# Shaping an antibody against a YdhG-like protein

Our target was a YdhG-like domain-containing protein from the bacterial candidate phyla. Its site was a group of helices and a nearby loop, where hydrophobic side chains lay beside charged ones.

Here is the target: MKSPWYEYLNKLDKEKRDIVVTILAIAKKHTLEPEETMSYGVPTLKSNGNYIIAVAAHKNHVGVYPFGEAPIIAVKHMLGDVKTSKGTICFPYNALPTEEQLAAIVAFNLNR

And here is the starting antibody Fv: VH: EVQLVESGGGLVQPGGSLRLSCAASGFTLSKYGIHWVRQAPGKGLEWVGWILSQYGLNDYADSVKGRFTISADTSKNTAYLQMNSLRAEDTAVYYCARLNKYTSYWGQGTLVTVSS VL: DIQMTQSPSSLSASVGDRVTITCRASQDIYYFLAWYQQKPGKAPKLLIYSADKLESGVPSRFSGSGSGTDFTLTISSLQPEDFATYYCQQKLFTPKTFGQGTKVEIK

The predicted pose of the binder on its target:
């Protein structure tokens, strides 16, 4: 069964694709019973029907979408100067998300 | 001031158990990843495991998986390393550490000796 | 698991020498690498984080470089207090493995 992420990932240049794949793999490692899907054109992980995290590459940053403002507020103490907006955490390519940050977002959404 | 203090080390026989404590002060332990790192006498550093207890997260090195458990008690601001089925190769100084992007805080270590 | 290989295992040097230590990862870890200094009987001390960023309070004679799989720690002019063992650690994902260490000794 091919991944629902395949077409999105294939459109990315190699560097951005490798980064997005790495971030999604780390997030999936921490996601209980992960389901790979697409949401609003973005690679997404679900668990038991709940949206957990989505990841997209942009020109100057990686967007991490934790499906709501609540998970952003919950992990804000770990983000330092990383830019956030409503529903998005914007990680520059020179300041990629750490495993700890990704795991915290996933865990918050698994337990809310 | 951020501090971590390990305790509970000592001499234990092979097959035995021991629980180490990592008491934290100057920060809320449950909000940060707490790592256990060990160092056998005359050897290098070996990552043992970690906990991010606010989110219910643990992971362990393969060498200790199934034998060691990391937990935390938020009311005491303390993390624990429960070590079961101890072996001679588990003999080491055990450190707890708070590691982040900008800084690291380490305890002074506690010695565990596994010997007959 | 990601394996971290340091070279050399030990070296002898004099005060004022330039010292270079290398660390190689078994897969791409981007810049998720830290360098530590450890003196006998003491806990490790962070020197470099994110491959090339100097920790607060660490002298400027220490520098880190590299990304991907090959990383270097350099001490531009060795001082008496720099005789210690140095470790690299990958921080991409758990287990967050260390290199085997490099002991820097007085010549």
């Amino acid at each position: 069964m091919k991944s629902p992420w395949y077409e999105y990932l294939n459109k990315l240049d190699k560097e951005k694709r490798d980064i997005v794949v790495t971030i999604l793999a780390i997030a999936k490692k921490h996601t209980l019973e992960p389901e790979e899907t697409m949401s609003y054109g973005v690679p997404t992980l679900k668990s038991n029907g709940n949206y957990i995290i989505a990841v997209a590459a942009h020109k100057n940053h990686v967007g991490v979408y934790p499906f709501g403002e609540a998970p952003i507020i919950a992990v804000k103490h770990m983000l330092g100067d990383v830019k956030t907006s409503k529903g998005t955490i914007c990680f520059p390519y020179n300041a990629l998300p750490t495993e700890e940050q990704l795991a915290a977002i996933v865990a918050f959404n698994l337990n809310r | 001031e951020v501090q971590l203090v390990e305790s509970g080390g000592g001499l234990v026989q092979p097959g035995g158990s021991l629980r180490l404590s990592c008491a934290a002060s100057g920060f809320t332990l449950s909000k940060y990843g707490i790592h256990w790192v060990r160092q056998a006498p005359g050897k290098g550093l070996e990552w043992v495991g970690w906990i991010l207890s606010q989110y219910g997260l643990n992971d362990y090195a393969d060498s200790v998986k199934g034998r060691f458990t990391i937990s935390a008690d938020t009311s005491k601001n303390t993390a624990y390393l429960q070590m079961n089925s101890l072996r001679a190769e588990d003999t080491a100084v055990y450190y707890c550490a708070r590691l982040n992007k900008y800084t690291s805080y380490w305890g002074q270590g506690t010695l565990v000796t596994v010997s007959s | 698991d990601i394996q971290m290989t340091q070279s050399p295992s030990s070296l002898s040097a004099s005060v004022g020498d330039r010292v270079t230590i290398t660390c190689r990862a078994s897969q791409d870890i981007y810049y998720f690498l830290a360098w530590y200094q450890q003196k006998p009987g003491k806990a490790p001390k962070l020197l470099i984080y994110s491959a090339d960023k100097l920790e607060s309070g660490v002298p400027s004679r220490f520098s880190g470089s590299g990304s991907g799989t090959d990383f270097t720690l350099t001490i531009s002019s060795l001082q008496p207090e720099d005789f210690a063992t140095y470790y690299c650690q990958q921080k991409l994902f758990t287990p967050k493995t260390f290199g085997q260490g490099t002991k820097v000794e007085i010549k």

I'll label antibody residues VH or VL, numbered sequentially along each chain; residues without that label belong to the target. Nothing was measured at the bench: both the structures and the changes in binding were computed.

At the outset, VH CDR-H2 lay against the target's Ala103, Ala104, Ala107 and Phe108, while CDR-H1 reached His77. VL covered Ile19, Thr22, Ile26 and the loop around Leu96, and the target's Lys29, Glu99 and Glu100 all formed salt bridges with the antibody. Each mutant was made from, and compared with, the best design so far, which I'll call the working design.

## 1. VH Leu52Met and Tyr55Arg

The first mutant combined VH Leu52Met with Tyr55Arg, and predicted binding was far weaker. VH Tyr55 had rested on Ala104, Ala107 and Phe108 and hydrogen-bonded to the Ala74 backbone, whereas VH Leu52 only grazed the target. The mutant could not be placed reliably. Arginine's charge may have suited that hydrophobic patch poorly, though methionine could share the blame.

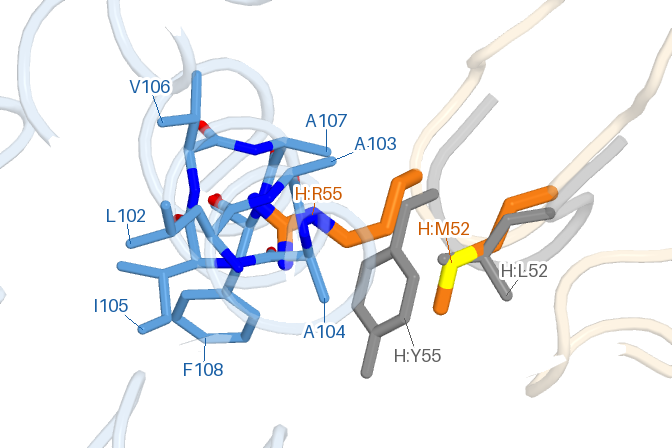
VH Tyr55Arg and Leu52Met are overlaid on the earlier pose near Ala104, Ala107 and Phe108, with old side chains gray, new ones orange and target residues blue. These views use one predicted model apiece and draw its polar contacts as dashes; the text goes by what most predictions agree on, which may be fewer bonds.

## 2. VL Phe93Ile

VL Phe93Ile, on its own, came out ahead in the prediction and entered the working design. Phenylalanine had leaned on Ile26 and Glu99; isoleucine kept Ile26 and exchanged Glu99 for Lys29. A compact, branched side chain plausibly fitted better against Ile26 and the hydrocarbon stem of that lysine.

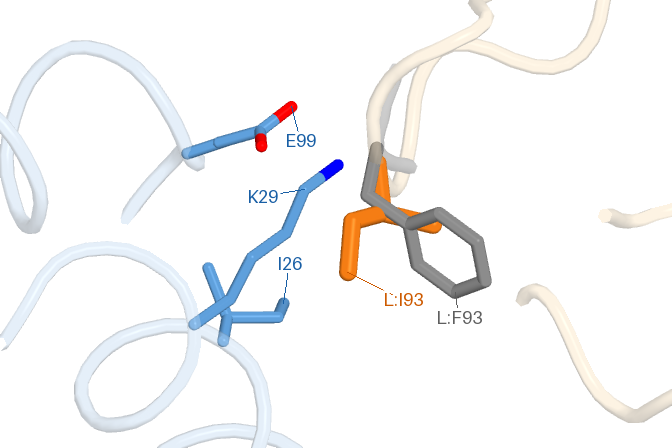
VL Phe93Ile is shown with the target's Ile26, Lys29 and Glu99.

## 3. VH Leu52Ile and VL Phe32Tyr

Pairing VH Leu52Ile with VL Phe32Tyr brought a large predicted loss. VL Phe32 had sat against Leu96 and Thr98, and VH Leu52 had brushed Met78, Glu100 and Ala104. Perhaps the added hydroxyl or the shifted branch found no room, but with no trustworthy pose, the contacts could not explain the result.

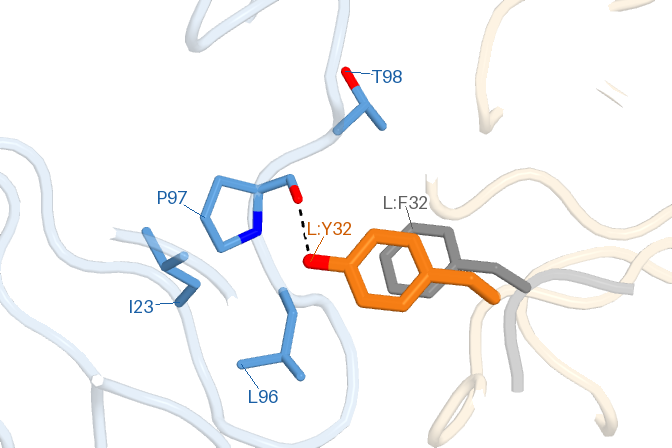
VL Phe32Tyr appears beside the target's Ile23, Leu96, Pro97 and Thr98.

## 4. VH Lys101Trp and VL Leu92Phe

VH Lys101Trp with VL Leu92Phe was predicted to be severely damaging. VL Leu92 had nestled against Thr22 and Ile26, while VH Lys101 scarcely reached Ala95. Both replacements added bulk, so crowding is a reasonable guess, although the mutant's placement was too uncertain to show it.

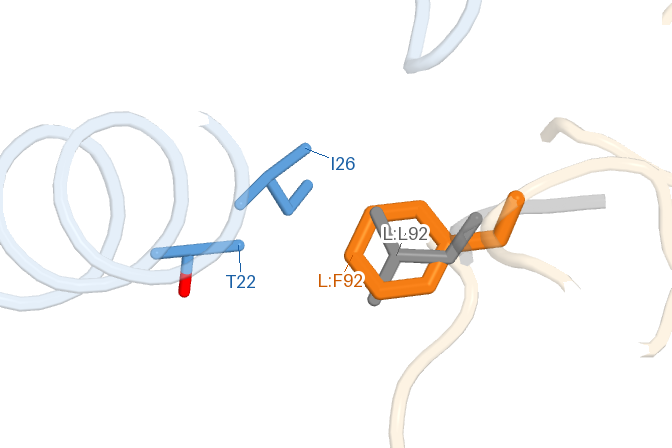
VL Leu92Phe is drawn with the target's Thr22 and Ile26.

## 5. VH Lys31Leu and VL Leu92Lys

Next came VH Lys31Leu and VL Leu92Lys, which fell far behind in the prediction. VH Lys31 had lain against His77 and hydrogen-bonded to it through its own backbone. No dependable pose emerged. Putting a charge where VL Leu92 met Thr22 and Ile26 may have been costly, as may losing the long, polar side chain beside His77.

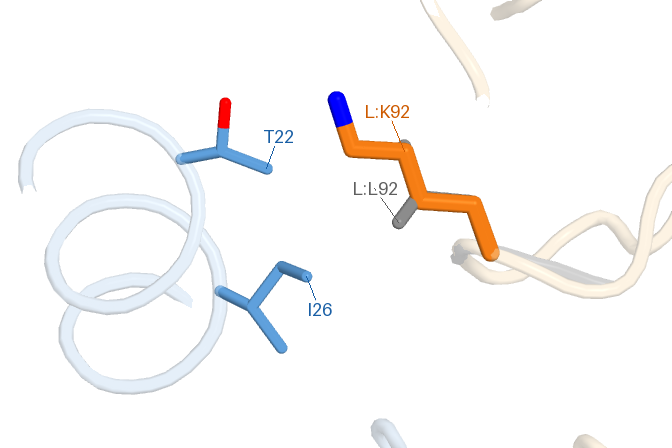
VL Leu92Lys is overlaid on the earlier pose beside the target's Thr22 and Ile26.

## 6. VH Tyr55Phe and Leu57Phe

With VH Tyr55Phe and Leu57Phe, predicted binding was stronger, and both were carried forward. Lacking the hydroxyl, VH Phe55 gave up the hydrogen bond to the Ala74 backbone and settled among Ala74, Val75, Ala104 and Phe108, suggesting that this patch preferred a wholly nonpolar ring. VH Phe57 met His30, where leucine had touched Ala103 and Ala107, and VH Lys101 picked up Thr98. We can't credit either mutation alone.

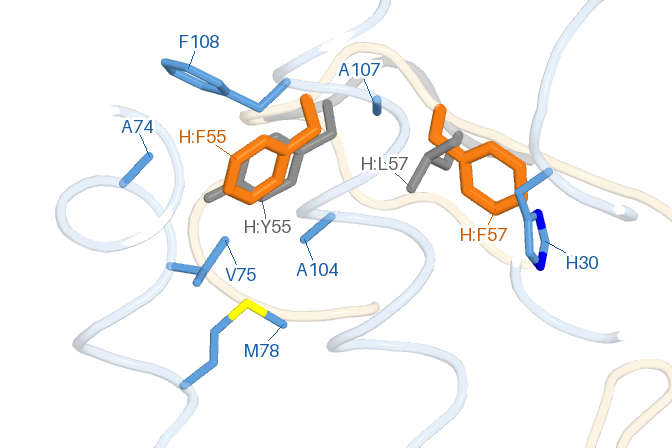
VH Tyr55Phe and Leu57Phe are shown among the target's His30, Ala74, Val75, Ala104, Ala107 and Phe108.

## 7. VH Lys31Arg and Gly33Ser

VH Lys31Arg and Gly33Ser produced a large predicted gain and joined the working design. Arginine preserved lysine's contacts with His77 and added a side-chain hydrogen bond, and VH Gln54 now bonded to that histidine too. VH Ser33 rested against Glu100, replacing glycine's backbone hydrogen bond. The richer network around His77 offers a likely explanation, though serine may have contributed.

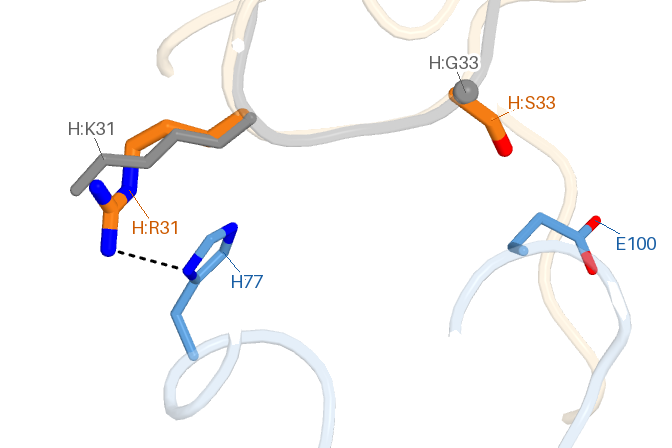
VH Lys31Arg and Gly33Ser appear with the target's His77 and Glu100.

## 8. VL Phe32Pro and Thr94Ala

Predicted binding became much weaker with the next pair of changes in VL, Phe32Pro and Thr94Ala. Proline abandoned the ring's contacts with Leu96 and Thr98. Threonine had bonded to Lys29 and Glu99 through both hydroxyl and backbone; alanine kept only the backbone bond to Glu99. Hydrogen bonds from VH Gln54 to His77 and VL Tyr31 to Ala95 also disappeared, so the disturbance apparently spread.

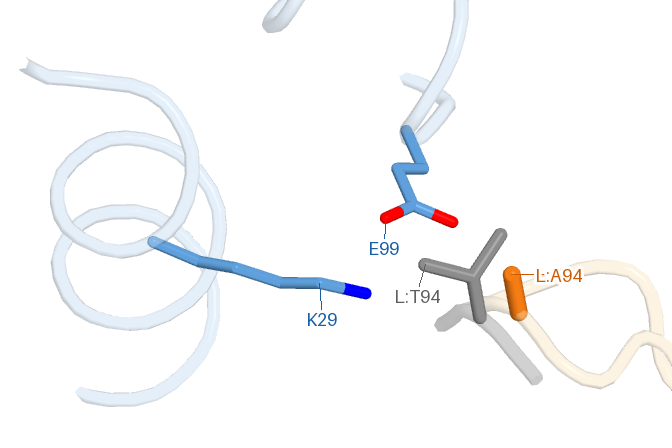
VL Thr94Ala is drawn beside the target's Lys29 and Glu99.

## 9. VH Phe57Leu and VL Thr94Ser

VH Phe57Leu and VL Thr94Ser were predicted to be tolerated, with no clear gain, so the working design stood. Leucine touched Ala103 and Ala107 instead of His30 and Ala103. Serine lost threonine's packing against Glu99 but retained its hydrogen bonds, suggesting that the hydroxyl mattered more than the methyl.

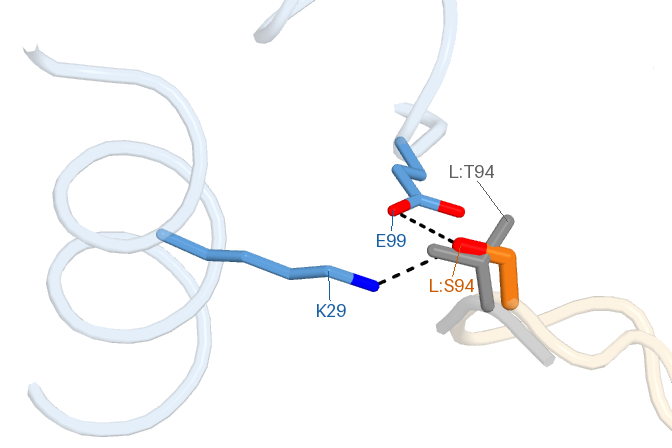
VL Thr94Ser is shown with the target's Lys29 and Glu99.

## 10. VH Arg31Tyr and Phe55Tyr

The mutant carrying VH Arg31Tyr and Phe55Tyr came out far behind in the prediction. VH Tyr31 still touched His77 and kept the backbone bond, but the side-chain bond vanished, as did that from VH Gln54. VH Tyr55 gained Ala107 while losing Ala74 and Val75. Either the thinner polar network or the shifted ring could have been responsible.

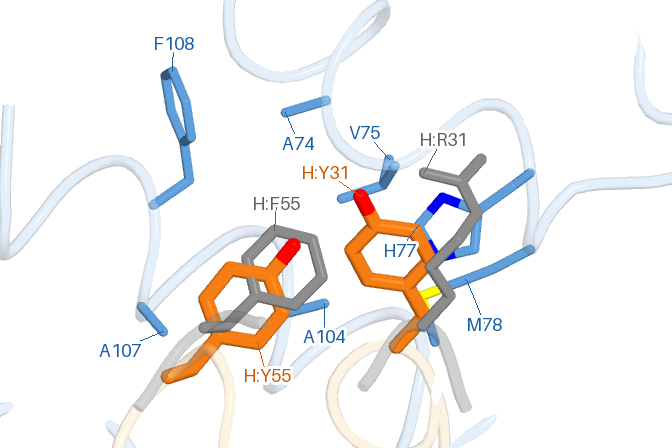
VH Arg31Tyr and Phe55Tyr appear near the target's Ala74, Val75, His77, Ala107 and Phe108.

## 11. VH Ser33Trp and VL Lys96Asp

Together, VH Ser33Trp and VL Lys96Asp were predicted to be highly damaging. VL Lys96 had formed a salt bridge with Glu99; aspartate put a negative charge there, presumably causing repulsion. Tryptophan reached beyond Glu100 to Ala103, but VH Asp59 lost its salt bridge to Lys29 and VH Gln54 its bond to His77. The extra packing evidently did not compensate.

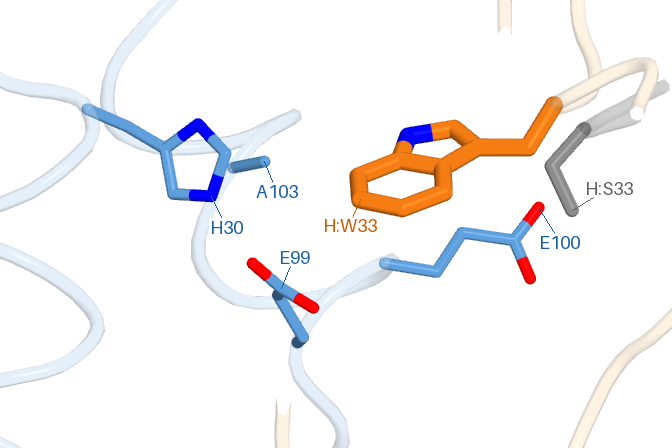
VH Ser33Trp is drawn with the target's His30, Glu99, Glu100 and Ala103.

## 12. VH Phe57Ile and VL Tyr31Arg

VH Phe57Ile with VL Tyr31Arg was predicted to be advantageous and became the working design. Isoleucine left His30 and covered Ala103 and Ala107, a natural surface for an aliphatic side chain. VL Arg31 only skimmed Asn94, surrendering tyrosine's packing and its bonds to the Ala95 and Leu96 backbone, while VL Tyr30 gained Leu96. These contacts did not clearly account for the improvement.

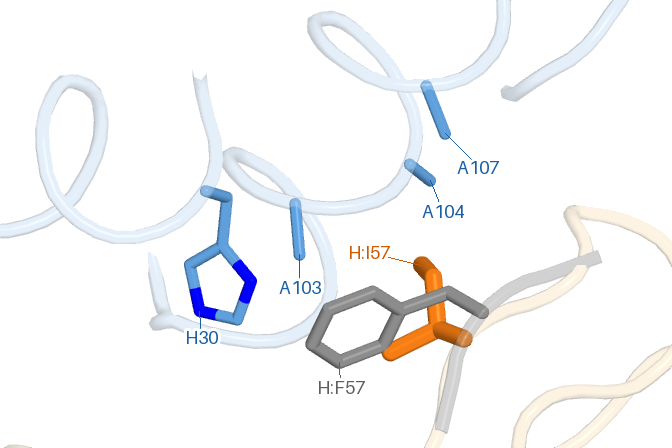
VH Phe57Ile is shown beside the target's His30, Ala103, Ala104 and Ala107.

## 13. VH Ser104Ala and VL Thr94Ser

VH Ser104Ala and VL Thr94Ser left predicted binding essentially unchanged and were not kept. VH position 104 had no lasting contact with the target in either form. VL Ser94 again maintained the hydrogen bonds to Lys29 and Glu99, consistent with either small hydroxyl residue serving there.

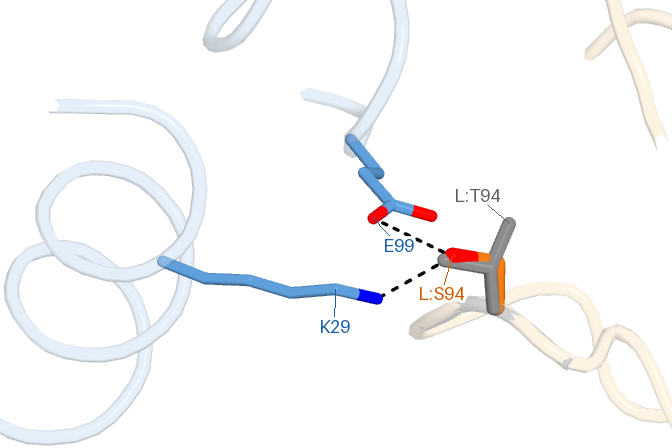
VL Thr94Ser appears next to the target's Lys29 and Glu99.

## 14. VH Ser33Met and Trp50Tyr

For VH Ser33Met and Trp50Tyr, the predicted loss was large. VH Trp50 had pressed against Glu100, whereas the smaller tyrosine merely brushed His30. Methionine packed against Glu100, which serine by then hardly touched, but it seemingly could not substitute for the broad indole ring, and its own bulk may have hurt.

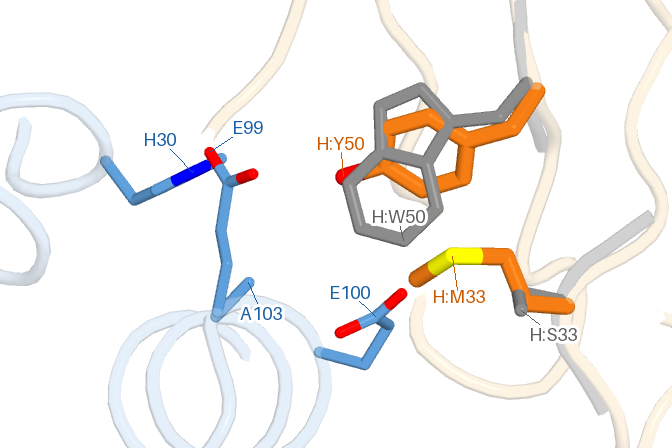
VH Ser33Met and Trp50Tyr are drawn among the target's His30, Glu99, Glu100 and Ala103.

## 15. VH Arg31Tyr and Phe55Leu

With VH Arg31Tyr and Phe55Leu, predicted binding was weaker. Tyrosine held His77 only through its backbone, losing arginine's side-chain bond and packing. Leucine touched Ala104 and Ala107 but no longer reached Ala74, Val75 or Phe108, and VH Leu52 lost Met78. Leucine was perhaps too small to span the patch, though either mutation could have contributed.

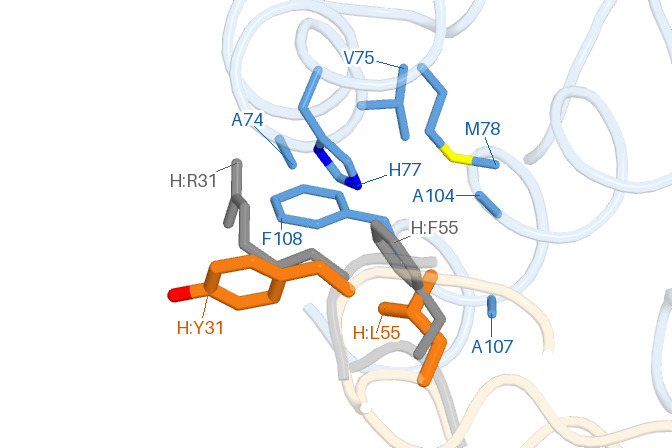
VH Arg31Tyr and Phe55Leu are shown near the target's Ala74, Val75, His77, Met78, Ala104 and Phe108.

## What this target wanted

Mutant 12 was the best overall, far ahead of the start in the prediction. It carried VH Lys31Arg, Gly33Ser, Tyr55Phe and Leu57Ile, with VL Tyr31Arg and Phe93Ile.

Here is its sequence: VH: EVQLVESGGGLVQPGGSLRLSCAASGFTLSRYSIHWVRQAPGKGLEWVGWILSQFGINDYADSVKGRFTISADTSKNTAYLQMNSLRAEDTAVYYCARLNKYTSYWGQGTLVTVSS VL: DIQMTQSPSSLSASVGDRVTITCRASQDIYRFLAWYQQKPGKAPKLLIYSADKLESGVPSRFSGSGSGTDFTLTISSLQPEDFATYYCQQKLITPKTFGQGTKVEIK

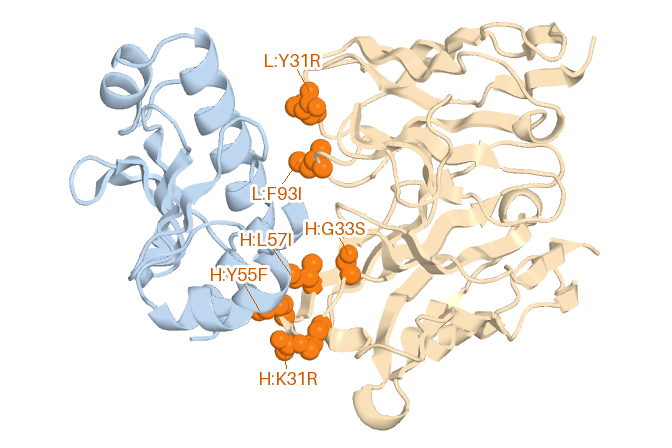
The whole final complex shows the target in pale blue and the antibody in pale orange, with side chains changed from the start as orange spheres.

So what should you take away? On the hydrophobic surfaces, the predictions favored phenylalanine at VH 55 against Val75 and Phe108, and a nonpolar residue at VH 57, where several shapes served. They favored aliphatic side chains at VL 92 and 93 beside Ile26, with the rings of VL Tyr30 and Phe32 around Leu96 and VH Trp50 over Glu100.

For polar contacts, they favored arginine at VH 31 for His77, a small hydroxyl residue at VL 94 for Lys29 and Glu99, and complementary charges: VH Asp59 facing Lys29, and VL Lys96 facing Glu99 and Glu100.

Only VL Phe93Ile was tested alone, so the other preferences remain inferences. With that caution, the predictions argued against charge at VH 55 or VL 92, bulk at VH 33, an acid at VL 96, and replacing VL Phe32 or VH Trp50.